The target is thioredoxin 1 from Sphingobacterium, a member of a family of small redox proteins. The site addressed here consists mostly of loops, with a short stretch of strand, and the binder is a nanobody. All the complexes are computed, and each effect on binding is inferred from the modelled interface rather than measured.

Target sequence: MIFLDQKSDKPRFMQFTAAWCGPCRVLNPIVDNIKSQKPAEVDFMRIDVDTQSDIAEEFNIRGVPTIILLDKDGKISWRHTGLASEKEIINQIDSLL

Starting nanobody: QVQLVESGGGSVQAGGSLRLSCAASGTISFIYLVGWFRQAPGKEREGVAALFVGRGETYYADSVKGRFTVSLDNAKNTVYLQMNSLKPEDTALYYCAATTDYRRRGLNPGDYDYWGQGTQVTVSA

Modelled complex:
Amino acid sequence: MIFLDQKSDKPRFMQFTAAWCGPCRVLNPIVDNIKSQKPAEVDFMRIDVDTQSDIAEEFNIRGVPTIILLDKDGKISWRHTGLASEKEIINQIDSLL
Amino acid sequence: QVQLVESGGGSVQAGGSLRLSCAASGTISFIYLVGWFRQAPGKEREGVAALFVGRGETYYADSVKGRFTVSLDNAKNTVYLQMNSLKPEDTALYYCAATTDYRRRGLNPGDYDYWGQGTQVTVSA
């Protein structure tokens, strides 16, 4: 496992996306804005399911966009497929800080 | 949950045309692959044509290539099957099917999770 069940200094926010995914284009700026507000508190990563398929397979990603939020022990605290609001994402991140 | 409703079936003379519609409702933002299947009496269900939403990739059975075209109207959440140069052997119950797994491709019915109830197409000689 690259990420799942692996300890980390920070929670990890994993955003699964694809070039052909229309809703992903809507989610990207929402996540970028959150990242600018919380750059030291969470490790943000954007994963393309076509070019990084091994990581997508680790989490059994079947749809995009998908958000996986990992706590410091590498356990999934939040799994969400589809769009999410800035407020909802921040609430989930804050629950781990 | 996804619901699929086919329409546009009917009777036509050989050489004629029909356009089938598949209207999708429910949690449709996660539909990646939509396919058309058909089943004639006494035969197994077979893949006809499919479309990967977003990528635009299409798949056709050899028996319908050049005659059938699958397309999408995003505004109506509707996939169409334009059937031209129809033959008596195209007579069948036509089903729309969909999957919510972006990894699936092609015309294997086992890869499709949601199915409509079917619309009859009858082509007379």

Residues are numbered sequentially along each chain, not by an antibody scheme. The site takes in the target's Trp20 and Val49, the loop from Asn60 to Val64, and Thr81 and Gly82. The nanobody approaches it with Phe30 and Tyr32 in CDR1, Phe52 and Arg55 in CDR2, and Asp101, Tyr102 and Arg103 in CDR3.

## Candidate 1

F30Q + R55Y is predicted to be severely damaging. In the starting design, the binder's Phe30 rests against the target's Thr81 and Gly82, while its Arg55 lies on Trp20 and forms a salt bridge with Asp50. Glutamine is more polar than phenylalanine, and tyrosine has no positive charge to offer Asp50. The variant has no reliable pose, and either edit could be responsible.

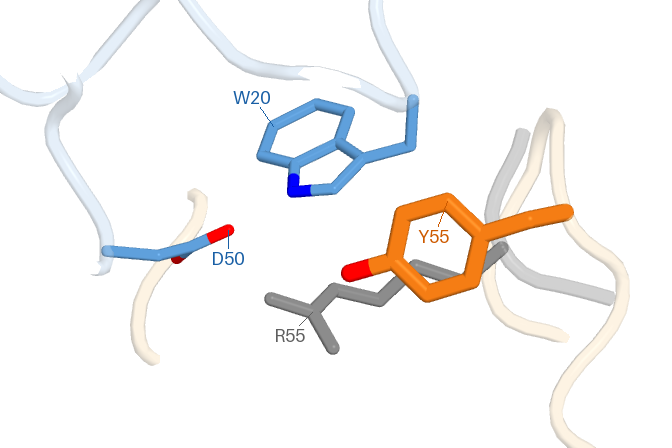
R55Y is overlaid on the earlier pose near Trp20 and Asp50, with the old side chain gray, the new one orange and target residues blue. These views use one predicted model apiece and draw its polar contacts as dashes; the discussion ignores those that don't recur across predictions.

## Candidate 2

With Y32F + Y102V, predicted affinity falls sharply. The binder's Tyr32 touches the target's Trp20 and Gly63 and hydrogen-bonds to the Val64 backbone. Its Tyr102 nestles among Trp20, Val49, Ile61, Arg62 and Gly63, and makes a backbone-to-backbone hydrogen bond with Arg62. Phenylalanine lacks the hydroxyl, and valine is probably too short to fill the space left by a ring. The binder can no longer be placed with confidence.

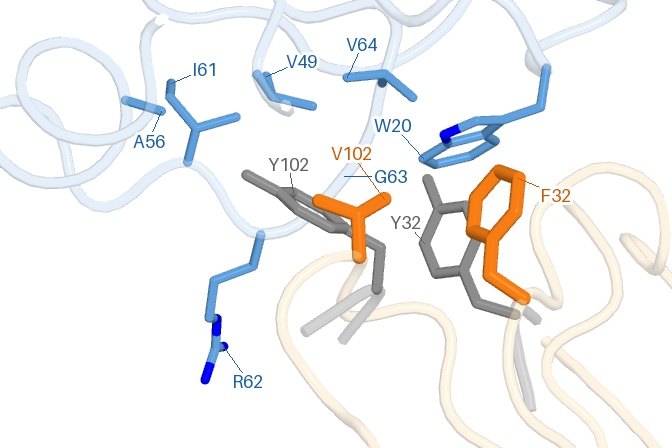
Y32F + Y102V is shown with the target's Trp20, Val49 and Ile61 to Val64.

## Candidate 3

T100S is predicted to be tolerated, with essentially no change in binding. This CDR3 position only grazes the target's Arg62 as either threonine or serine, so the lost methyl group appears to matter little. The starting design remains the running best.

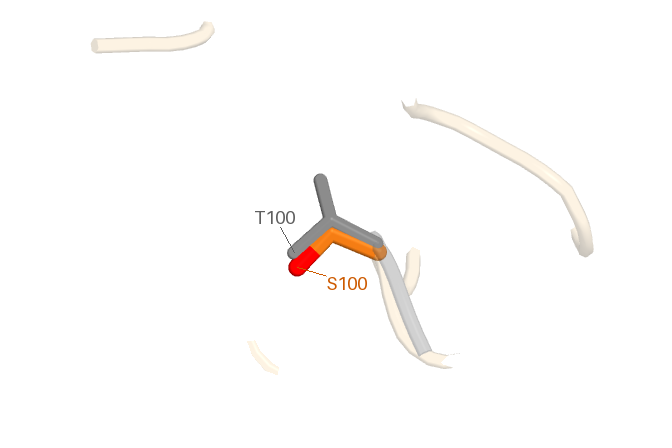
T100S is shown, with no target residue near enough to draw.

## Candidate 4

G54L is predicted to diminish binding greatly. The binder's Gly54 just brushes the target's Trp20, and leucine leaves the complex without a dependable pose. There may be no room for a bulky side chain, or CDR2 may need a backbone shape that glycine adopts most easily.

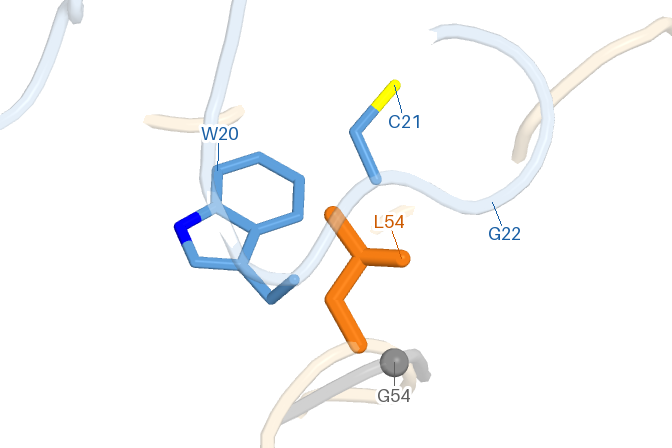
G54L is overlaid on the earlier pose beside the target's Trp20, Cys21 and Gly22.

## Candidate 5

Predicted binding is much weaker with D101S + Y102G. The binder's Asp101 lies against the target's Arg62, where its negative charge is a natural match. Serine removes that charge, while glycine removes the whole ring at 102 and loosens the backbone. No convincing pose remains to separate the two effects.

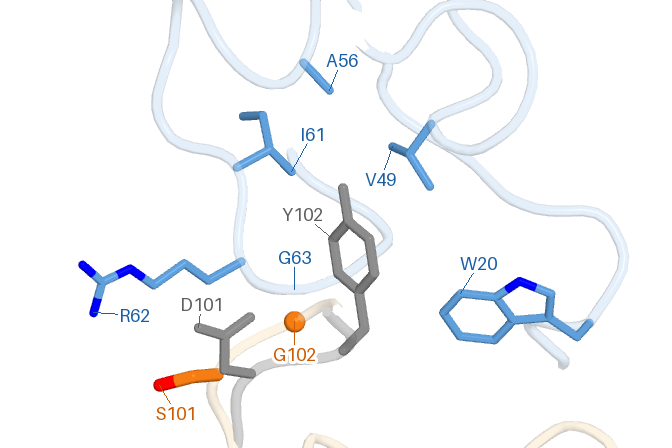
D101S + Y102G is overlaid on the earlier pose near the target's Trp20, Val49 and Ile61 to Gly63.

## Candidate 6

For Y32M + R55W, predicted affinity is far lower. Both positions originally touch the target's Trp20. Methionine gives up the ring and hydroxyl of Tyr32, and tryptophan cannot reproduce the salt bridge to Asp50. The new side chains are hydrophobic, but that is apparently not enough to settle the binder on the site.

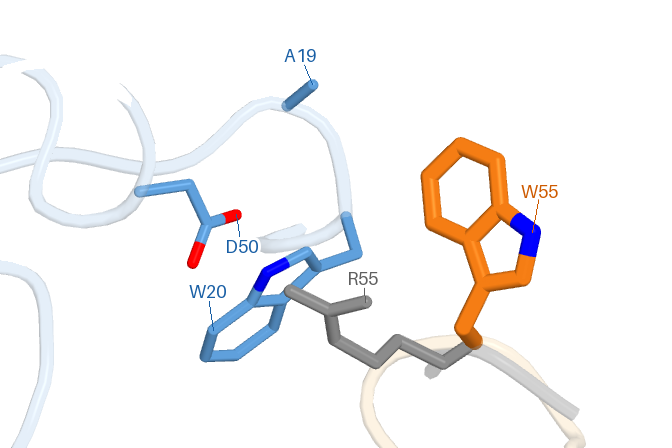
R55W is overlaid on the earlier pose beside the target's Ala19, Trp20 and Asp50.

## Candidate 7

Y32L + R55Y is predicted to be highly damaging. Leucine offers neither a flat face for the target's Trp20 nor a side-chain hydrogen bond to Val64, and position 55 again loses its charge. The pose is uncertain. Although R55Y also appears in candidate 1, it has a partner edit both times, so its own cost is unknown.

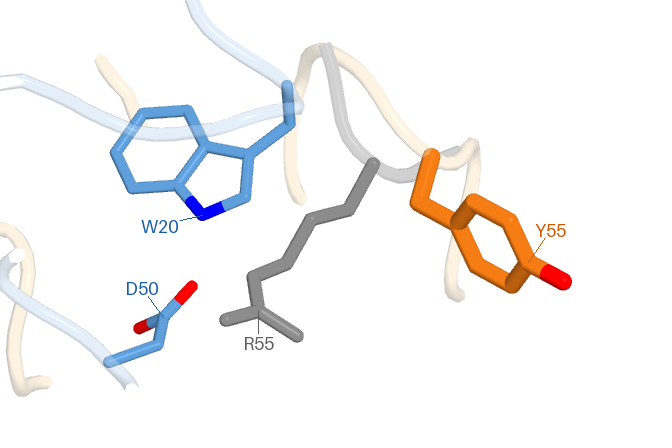
R55Y is overlaid on the earlier pose next to the target's Trp20 and Asp50.

## Candidate 8

Predicted affinity falls steeply with G54D + Y102N, which yields no trustworthy pose. Aspartate adds bulk and charge beside the target's Trp20, while asparagine puts a short polar group where the tyrosine ring met Val49 and Ile61. Either could suit these nonpolar surroundings poorly.

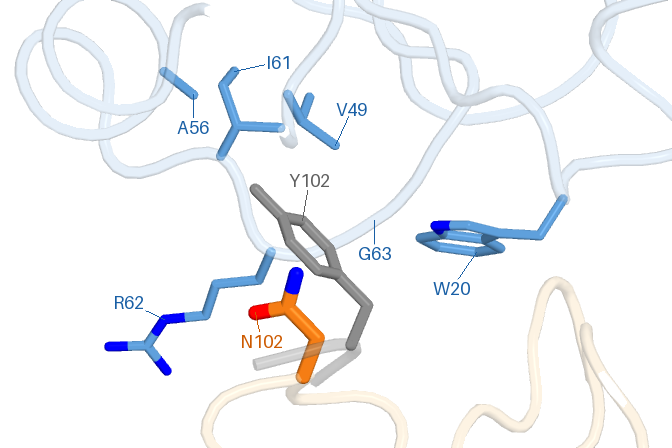
Y102N is overlaid on the earlier pose among the target's Trp20, Val49 and Ile61 to Gly63.

## Candidate 9

F30L is predicted to boost binding. Phenylalanine at this CDR1 position reaches the target's Thr81 and Gly82, whereas leucine keeps only Thr81. A smaller side chain that is still hydrophobic may sit more comfortably against the strand, though the contacts alone do not explain the gain. This candidate becomes the running best.

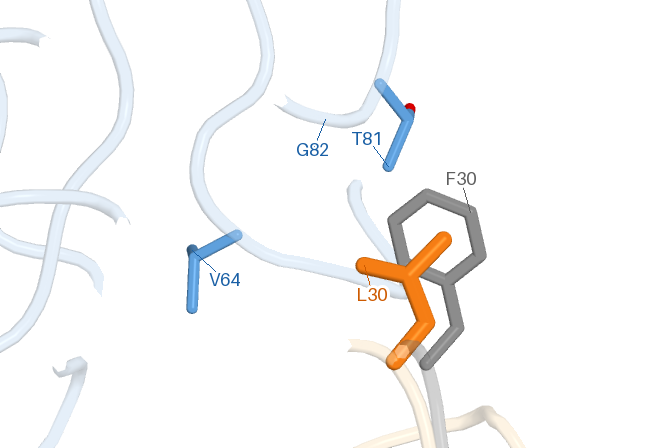
F30L is shown with the target's Val64, Thr81 and Gly82.

## Candidate 10

With R55Q + R103I, predicted binding is far weaker than for the running best. In that design, the binder's Arg103 hydrogen-bonds to the target's Asn60 and lies against Arg62 despite their like charges. Isoleucine would relieve the repulsion but forfeit side-chain hydrogen bonding, and glutamine at 55 cannot form the Asp50 salt bridge. The resulting pose is too doubtful to show which loss matters.

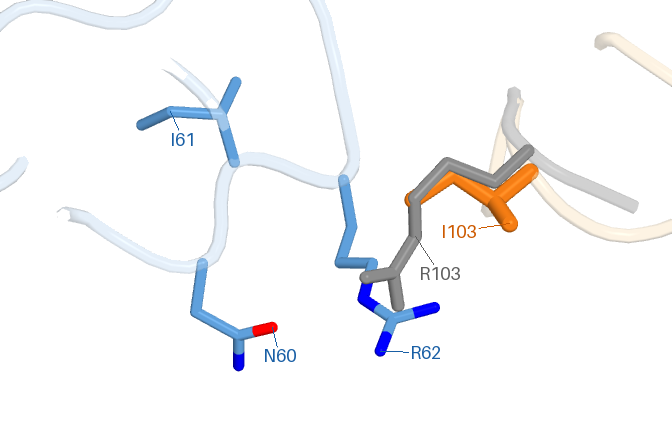
R103I is shown beside the target's Asn60, Ile61 and Arg62.

## Candidate 11

T100S + R105K is predicted to be advantageous. The binder's position 100 still only skims the target's Arg62, and position 105 has no persistent contact before or after, so the contacts leave the gain unexplained. T100S alone was neutral in the starting design, which hints at R105K or the combination, perhaps acting through the shape of CDR3. Both edits join F30L in the running best.

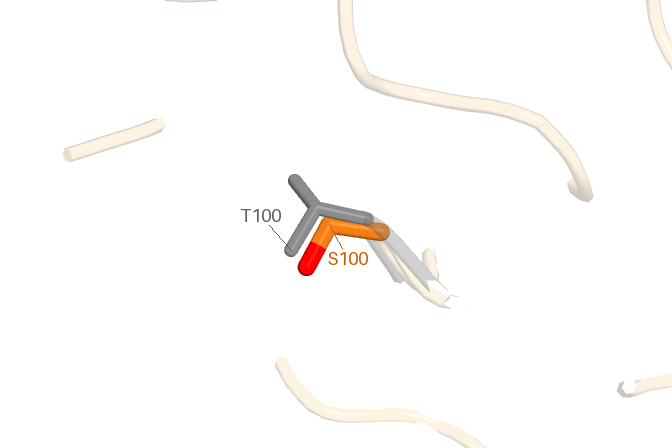
T100S is shown, with no target residue within drawing range.

## Candidate 12

G54W + Y102E is predicted to diminish binding severely. Tryptophan puts a very large side chain at the glycine next to the target's Trp20. Glutamate brings a charge into the largely nonpolar space held by Tyr102, which in the running best also hydrogen-bonds to the target's Ile61 backbone. Either could explain why no clear pose emerges.

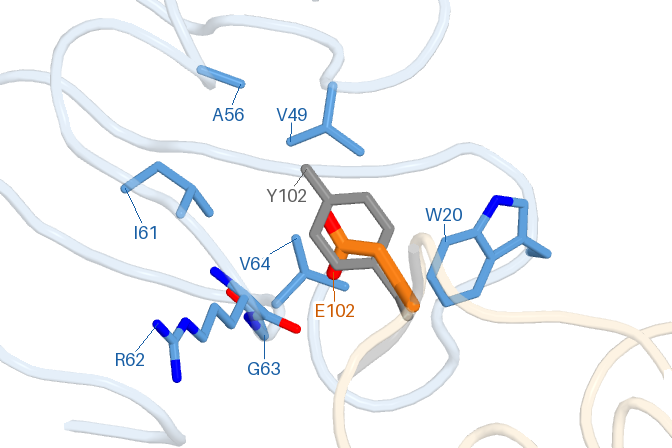
Y102E is overlaid on the earlier pose among the target's Trp20, Val49 and Ile61 to Val64.

## Candidate 13

Predicted affinity is much lower for D101S + R103F. Both of the original binder residues lean on the target's Arg62, and Arg103 also bonds to Asn60. An aromatic ring can stack on an arginine, but no reliable pose is found here, possibly because the acidic partner and the hydrogen bond are removed together.

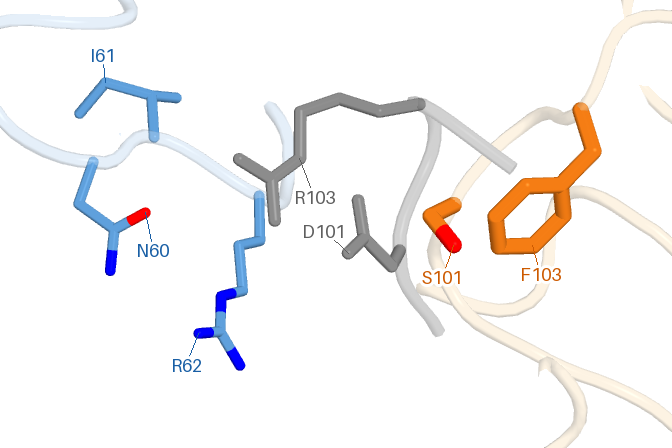
D101S + R103F is overlaid on the earlier pose by the target's Asn60, Ile61 and Arg62.

## Candidate 14

D101Y + Y102R is predicted to be very damaging, and the binder's placement becomes uncertain. The edits remove the negative charge beside the target's Arg62 and put a positive one where the ring met Trp20, Val49 and Ile61. A tyrosine one position earlier would probably point elsewhere and could not stand in for Tyr102.

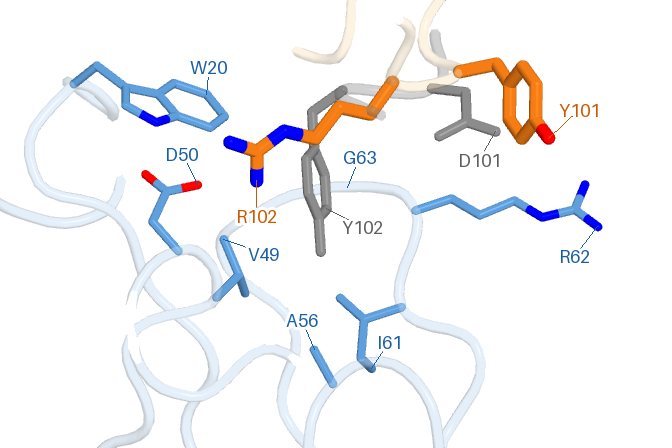
D101Y + Y102R is overlaid on the earlier pose near the target's Trp20, Val49 and Ile61 to Gly63.

## Candidate 15

With F52R + G56E, predicted affinity rises. The binder's Phe52 lay against the target's Trp20, but Arg52 makes no lasting contact, and neither glycine nor glutamate does at 56. The salt bridge from the binder's Arg55 to the target's Asp50 also disappears. These losses do not account for the improvement, although the new opposite charges might stabilize CDR2 itself. Both edits are carried into the running best.

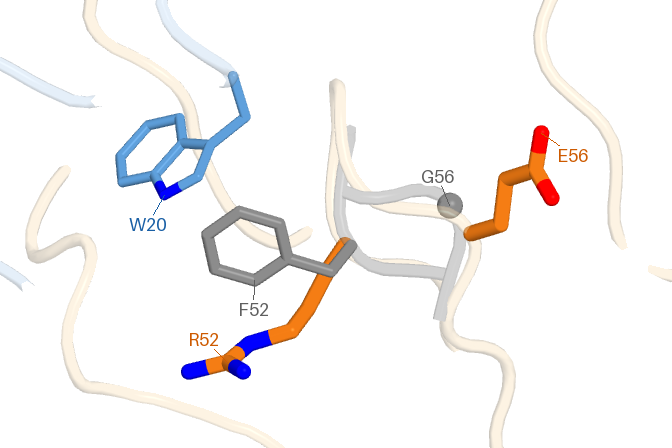
F52R + G56E is shown with the target's Trp20.

## Candidate 16

Predicted binding is considerably weaker with D101S + R103K, and no credible pose results. By this stage the binder's Arg103 merely sits near the like-charged Arg62 of the target. Lysine keeps that charge, while serine removes the aspartate that may offset it. D101S is common to this candidate and candidates 5 and 13, which makes it a suspect without isolating it.

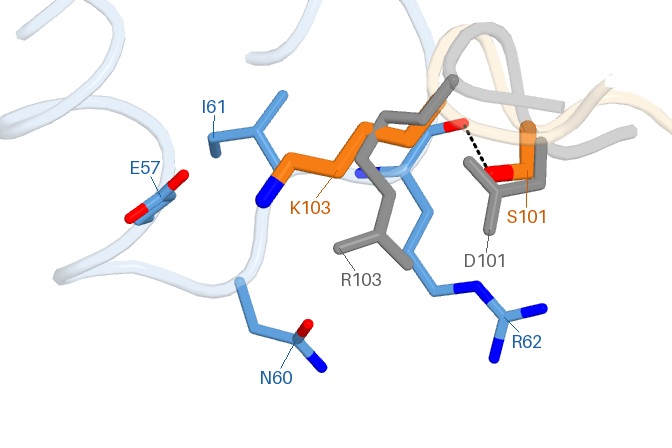
D101S + R103K is shown with the target's Glu57, Asn60, Ile61 and Arg62.

## Candidate 17

Y32F is predicted to be tolerated, leaving binding about the same. Phenylalanine keeps the contacts with the target's Trp20 and Gly63, and rests against Val64 in place of hydrogen-bonding to it. The hydroxyl therefore seems dispensable, which points to Y102V as the likelier cause of the loss in candidate 2, albeit in a different background. The running best keeps Tyr32.

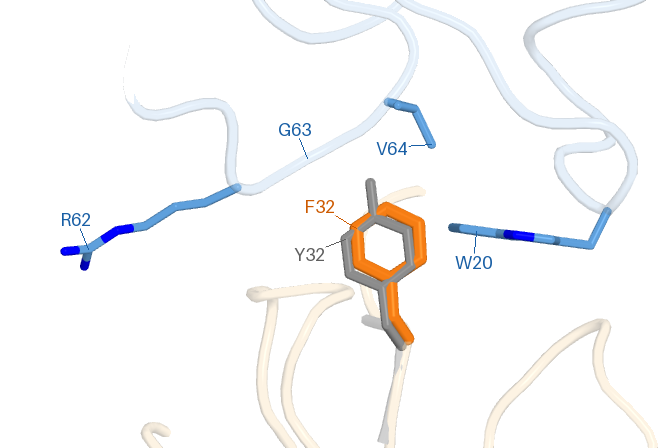
Y32F is shown with the target's Trp20, Arg62, Gly63 and Val64.

## The resulting design and its site

The best design overall is candidate 15, which carries F30L + F52R + G56E + T100S + R105K. Its predicted binding is much stronger than that of the starting design, though the modelled interface is only moderately confident.

Final nanobody: QVQLVESGGGSVQAGGSLRLSCAASGTISLIYLVGWFRQAPGKEREGVAALRVGREETYYADSVKGRFTVSLDNAKNTVYLQMNSLKPEDTALYYCAATSDYRRKGLNPGDYDYWGQGTQVTVSA

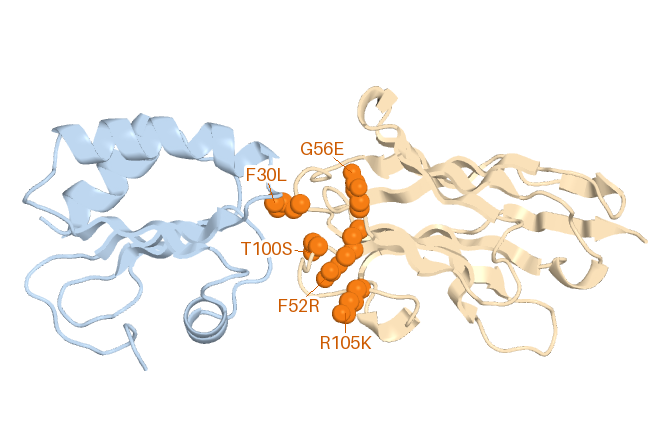
The final complex is shown with the target pale blue, the binder pale orange and the side chains that differ from the start as orange spheres.

The predictions favor a binder that covers the target's Trp20 and the Ile61 to Val64 loop with aromatic rings. Tyr102 has the broadest contacts, including a backbone bond to Arg62, and position 32 accepts tyrosine or phenylalanine. Leucine is preferred to phenylalanine at position 30, against Thr81. The predictions also favor keeping Asp101 and Arg103 near Arg62, and Arg55 on Trp20, although its salt bridge and the ring at 52 both appear expendable.

They argue against bulk at Gly54, small or charged replacements for Tyr102, and loss of the acid at 101. Of these warnings, only the first rests on a single edit, since positions 55, 101, 102 and 103 change only in paired edits. Beyond this core, the predictions favor the pairs Arg52 with Glu56 and Ser100 with Lys105, whose benefit seems to arise away from direct contact with the target.